# A nanobody against a NifU N-terminal domain protein

## The starting interface

The starting design was a nanobody that sat across a helix and adjoining loop of a NifU N-terminal domain-containing protein. All structures and binding effects described here were computed, not measured in a laboratory.

Target: MDSEPDRKGPVLFYTKAVIDHFMNPRNTGELAEQDTDGFGMAGDPECGDQLKLWIKVHGGRIEKISFKSFGCPGAIATSSMLTALATGKTTEEARSITDDDVIEALGGIPENKKHCSLLGVRALQSAINDREARIREG

Starting nanobody: QVQLVESGGGLVQPGGRLRLSCAASGFTDRIDLMQWYRQSPGTERELVAAIWPQKGVIDYGDSVKGRFTISRDNAKTTVYLEMNSLKPEDTATYYCSAVTRLEDYWGRGTQVTVSS

In silico complex, binder last:
Amino acid sequence: MDSEPDRKGPVLFYTKAVIDHFMNPRNTGELAEQDTDGFGMAGDPECGDQLKLWIKVHGGRIEKISFKSFGCPGAIATSSMLTALATGKTTEEARSITDDDVIEALGGIPENKKHCSLLGVRALQSAINDREARIREG
Amino acid sequence: QVQLVESGGGLVQPGGRLRLSCAASGFTDRIDLMQWYRQSPGTERELVAAIWPQKGVIDYGDSVKGRFTISRDNAKTTVYLEMNSLKPEDTATYYCSAVTRLEDYWGRGTQVTVSS
Repeated sequence: MDSEPDRKGPVLFYTKAVIDHFMNPRNTGELAEQDTDGFGMAGDPECGDQLKLWIKVHGGRIEKISFKSFGCPGAIATSSMLTALATGKTTEEARSITDDDVIEALGGIPENKKHCSLLGVRALQSAINDREARIREG
Repeated sequence: QVQLVESGGGLVQPGGRLRLSCAASGFTDRIDLMQWYRQSPGTERELVAAIWPQKGVIDYGDSVKGRFTISRDNAKTTVYLEMNSLKPEDTATYYCSAVTRLEDYWGRGTQVTVSS
């Protein structure tokens, strides 16, 4: 038997996708104010992890999405994957992206890293909420 | 050929210290991530420590944080795990792992036994 058994239980090490998205993150950086239709944040100063996320929306769809993270490899990788999943989606479709969708797309993340890693969905929802508030307020 | 060779394991009393080494040789691709894992019989492998050479990022498992330190030598061919304040629950086989863009590599492991 030349291969290790794979189990579908908790992931205890980084997947190739996590490594790729941490080493080569997609959609990093700030958007300029004039290009920002919504801004969101998630994180906890206690952990030191913080995620900032910007969206630009055209025709109801996310045209640009960008993030900056001061967190662990998991936070960067999940945020990178989330932005890739959200690009081109309507804001309603993007709001429905779950933590599990991001985890599945990455092939798993270690259980003890999920709490500090999974900030992207909350930040995106916050950015969408911010956009809706800006529209209502004019 | 690619080799990862662990050394430094042994029998030590609680509260003691050990230093594990992992010598990497034969790699032609960049190593993105070097890791230490451990496994006791009947359990899943547990991440102990990780170092991302190009990012300068280090991560530790919750159960060893503050007691263990991962590092690399100046030539960047050997990764170390300094284990302090050892407890009986640290008893395990410790494995070195290296991840390139193409492959995951594992050493054969070195046994650490913490017993009075």

Numbering is sequential along each chain and follows no antibody scheme.

In CDR2, the nanobody's Trp52 lay on a largely nonpolar target patch of Tyr14, Ile19, Phe22, Met23 and Pro73, with Gln54, Lys55 and Val57 alongside. From CDR1, Asp32 touched the target's Met23, and Leu33 its Tyr14 and Ile19. Framework Tyr37 met the target loop at Leu12 and Phe13. Salt bridges joined the nanobody's Asp59 to target Lys113, and Asp104 of CDR3 to target Lys16.

A script made each mutant from the incumbent, the best design up to that point.

## CDR2 and the target's nonpolar patch

The first swap, Asp59→Thr, lowered predicted affinity. Asp59 had hydrogen-bonded to the target's Tyr14 as well as pairing with Lys113. The mutant could not be placed reliably, but neutral threonine cannot form a salt bridge, a plausible reason for the loss.

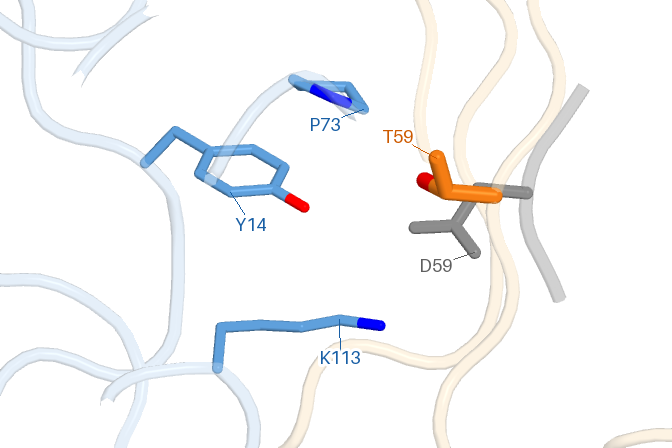
Asp59→Thr near Tyr14, Pro73 and Lys113, with the old side chain gray, the new one orange and target residues blue. Here and below, any dashes link polar atoms that lie close in one sampled model; the text goes by what most predictions agree on, which may be fewer bonds.

Trp52→Leu was predicted to be very harmful. No dependable pose emerged; leucine probably lacked the broad, flat surface with which tryptophan had covered the patch.

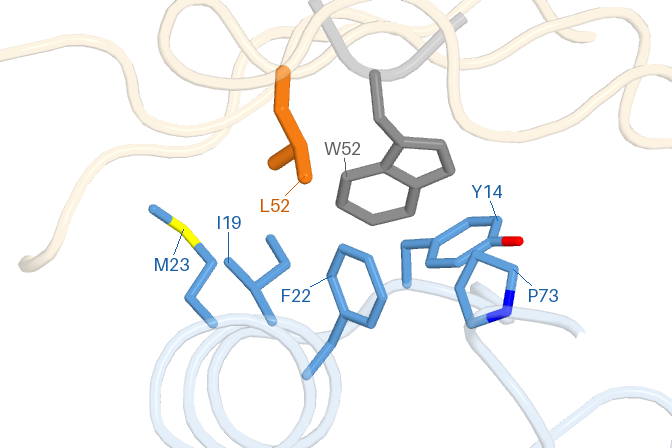
Trp52→Leu beside target Tyr14, Ile19, Phe22, Met23 and Pro73.

Asp59→Glu with Val99→Pro had a strongly negative predicted effect and left the pose uncertain. Glutamate kept the charge, while proline constrained the CDR3 backbone where valine had rested on the target's Lys16 and Ile19. Neither swap could be blamed individually.

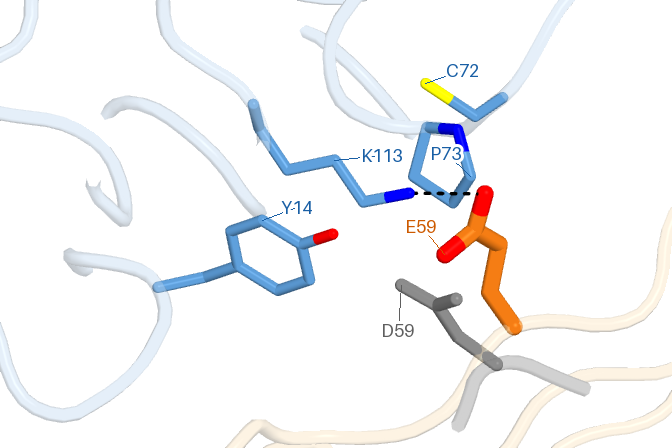
Asp59→Glu with target Tyr14, Cys72, Pro73 and Lys113.

Trp52→Phe with Val99→Arg was far inferior by the score, again without a trustworthy pose. The ring at 52 shrank, and arginine may have brought a positive charge close to the target's Lys16. Either could have mattered.

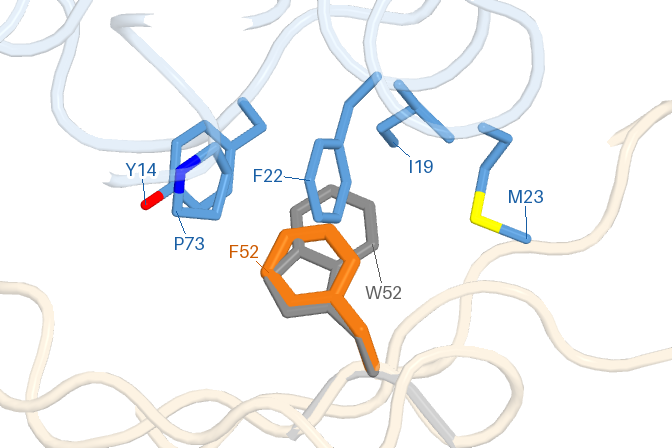
Trp52→Phe, laid onto the incumbent's pose, with target Tyr14, Ile19, Phe22, Met23 and Pro73.

## CDR1 and CDR3 along the helix

Predicted affinity was much lower for Asp32→Tyr. Aspartate had touched only the target's Met23. A bulky ring may not have fitted there, although the mutant's placement was too doubtful to show this.

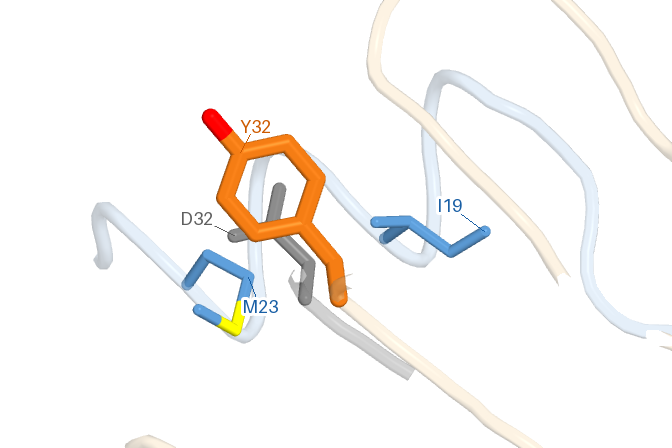
Asp32→Tyr beside target Ile19 and Met23.

Arg101→Gly was predicted to be harmless, and the incumbent stayed. Arg101 had hydrogen-bonded through backbone to the target's Lys16, whereas glycine only grazed Ile19. The nanobody's Thr100 also lost its bond to Lys16, and Leu33 left Tyr14, but Leu102 gained a backbone bond to Lys16. The arginine side chain therefore seemed dispensable.

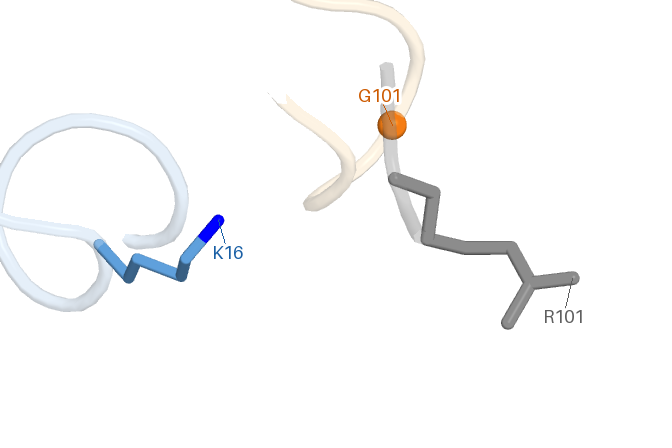
Arg101→Gly near target Lys16.

## Position 52 and the flanking charges

Trp52→Phe with Thr100→Ala raised predicted affinity, and this mutant became the incumbent. In a shifted pose, Phe52 kept the target's Tyr14, Phe22, Met23 and Pro73 but released Ile19. Ala100 made no lasting contact, a backbone bond to Lys16 passed from position 100 to Leu102, and Leu33 left Tyr14. The credit could not be divided, but phenylalanine's acceptance here cast suspicion on Arg99 in the earlier pairing.

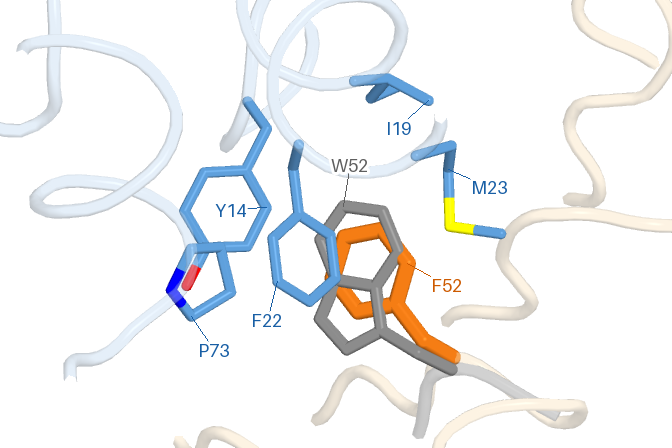
Trp52→Phe against target Tyr14, Ile19, Phe22, Met23 and Pro73.

For Asp32→Tyr with Phe52→Met, the predicted effect was strongly negative, and no clear pose formed. Flexible methionine may have covered the patch less well than a ring, but Tyr32 had already been damaging alone.

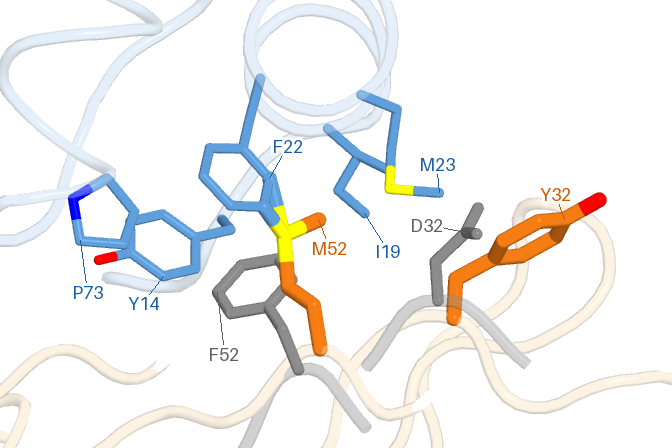
Phe52→Met and Asp32→Tyr with target Tyr14, Ile19, Phe22, Met23 and Pro73.

Phe52→Trp with Asp104→Glu gave much lower predicted affinity. Asp104 had leaned on the target's Lys16 and formed a salt bridge with it. The longer acid may have disturbed that pairing, or tryptophan may no longer have suited the shifted interface; the unresolved pose could not say which.

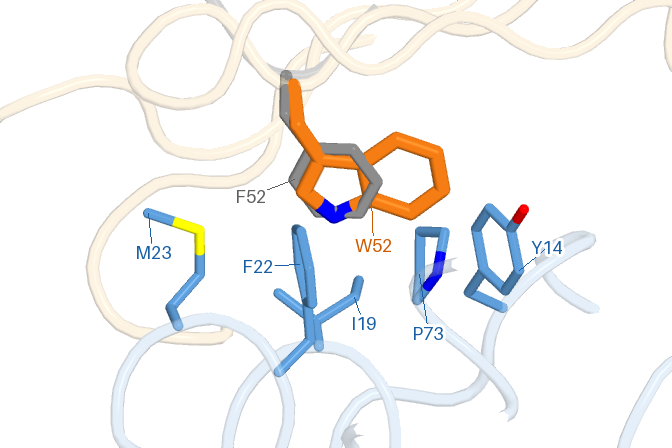
Phe52→Trp, laid onto the incumbent's pose, with target Tyr14, Ile19, Phe22, Met23 and Pro73.

Asp59→Glu alone was superior by the score and was carried forward. Glutamate preserved the hydrogen bond to the target's Tyr14 and the salt bridge to Lys113, and now also packed against Tyr14. Its extra methylene apparently added contact at no cost in charge. This pointed to Pro99 as the earlier liability, though the background had since changed.

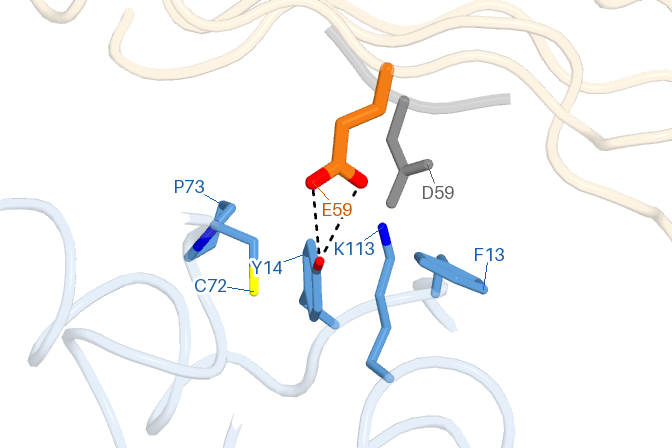
Asp59→Glu among target Phe13, Tyr14, Cys72, Pro73 and Lys113.

## The rim near Asp20 and Met23

Leu102→Arg, in CDR3, was predicted to be very harmful. Leucine had rested against the target's Asp20. Arginine kept that contact and added a salt bridge to Asp20 and a backbone bond to Lys16, so the contacts did not explain the loss. Exposed salt bridges often repay little of the cost of shedding water and fixing a long side chain.

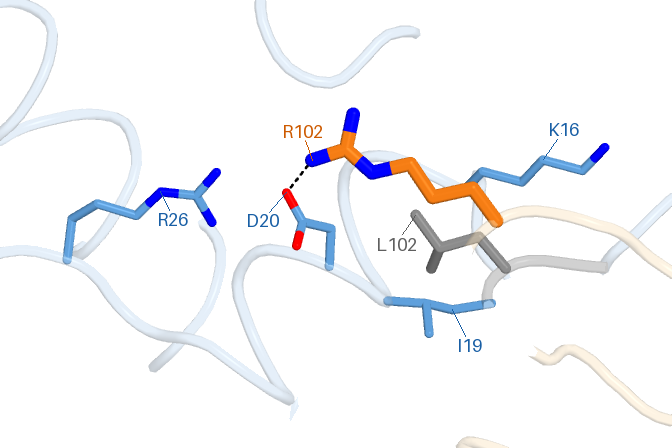
Leu102→Arg near target Lys16, Ile19, Asp20 and Arg26.

Asp32→Leu with Ser97→Ile was far inferior by the score. Leu32 reached the target's Ile19 as well as Met23, and Ile97 met Pro10 where serine had only brushed Leu12. The pose moved: the nanobody's Phe52 gained Ile19, but Leu102 left Asp20 and Asp104 left Leu12. The added bulk may have unseated CDR3.

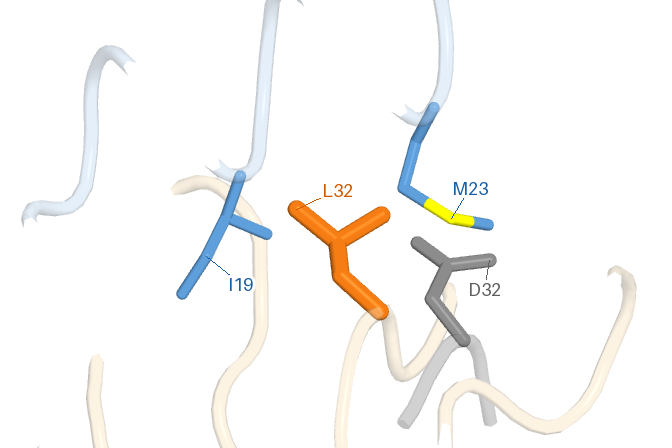
Asp32→Leu beside target Ile19 and Met23.

Predicted affinity also fell steeply with Asp32→Arg and Leu102→Val. Arg32 left the target's Met23 and scarcely reached Asn24, while Val102 made a backbone bond to Lys16 but lost Asp20. The nanobody's Phe52 also lost Met23. New packing of Tyr37 on target Leu12 and Glu59 on Lys113 apparently did not compensate.

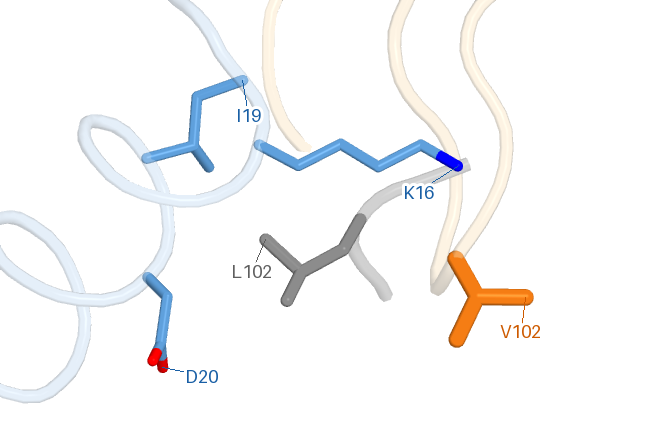
Leu102→Val near target Lys16, Ile19 and Asp20.

Asp32→Gly had a large negative predicted effect, with no credible pose. Since both removing and enlarging this side chain had hurt, aspartate may have helped shape CDR1. Its modest contact with the target's Met23 did not account for such sensitivity.

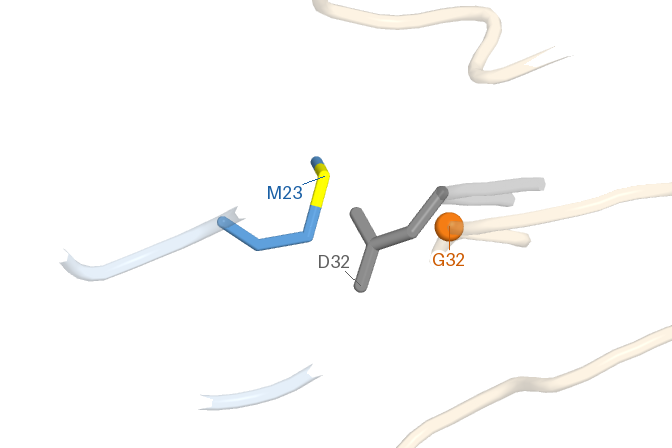
Asp32→Gly beside target Met23.

## Beside Tyr14 and Asp20

Ala50→Leu, in CDR2, was predicted to be helpful, and the mutant became the incumbent. Alanine had made no consistent contact, whereas leucine reached the target's Tyr14, probably filling spare room beside the ring.

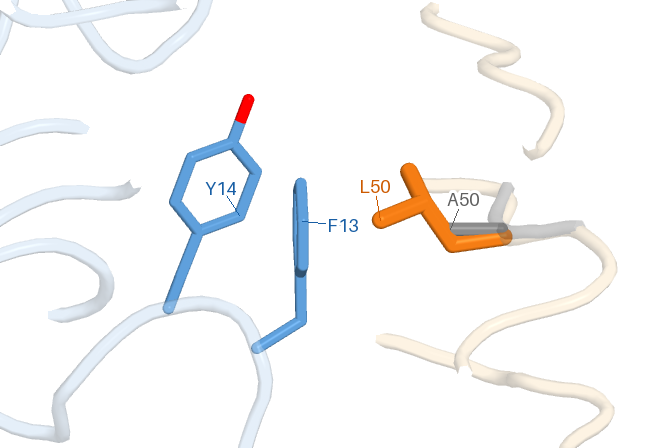
Ala50→Leu next to target Phe13 and Tyr14.

Leu102→Arg, made on this new background, lowered predicted affinity. Arginine formed a salt bridge with the target's Asp20 but gave up leucine's packing there and its backbone bond to Lys16, while the nanobody's Trp106 gained contact with target Leu12. On neither background did the charge pair appear to be worth the leucine.

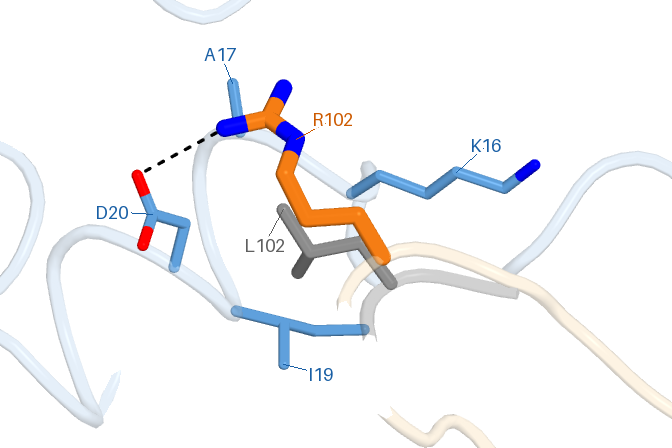
Leu102→Arg near target Lys16, Ala17, Ile19 and Asp20.

## The whole interface

The best design carried Ala50→Leu, Trp52→Phe, Asp59→Glu and Thr100→Ala. It was far superior to the start by the score, and its interface was modelled with confidence.

Final nanobody: QVQLVESGGGLVQPGGRLRLSCAASGFTDRIDLMQWYRQSPGTERELVALIFPQKGVIEYGDSVKGRFTISRDNAKTTVYLEMNSLKPEDTATYYCSAVARLEDYWGRGTQVTVSS

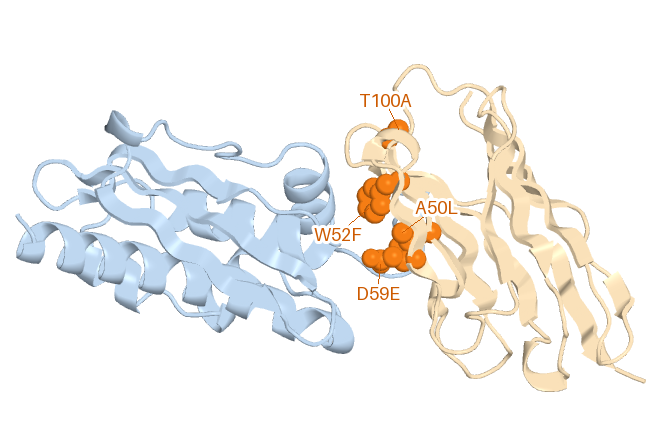
The final complex, with the target pale blue, the nanobody pale orange and side chains that differ from the start as orange spheres.

The predictions favored a snug nonpolar centre flanked by acids. The target's Tyr14, Phe22, Met23 and Pro73 were best covered by an aromatic ring at nanobody position 52, here phenylalanine accompanied by Ala100, with Leu50 also against Tyr14. Target Lys113 favored an acid at 59, preferably glutamate, while Lys16 paired with Asp104 and hydrogen-bonded to CDR3 through backbone. Asp32 and Leu102 fared better than every replacement tried, and Val99 remained against target Leu12 and Ile19.

The predictions argued against leucine at 52, loss of the charge at 59, tyrosine or glycine at 32, and arginine at 102, despite its salt bridge. Proline or arginine at 99, methionine at 52, isoleucine at 97 and glutamate at 104 were also suspect, but were tested only alongside other swaps.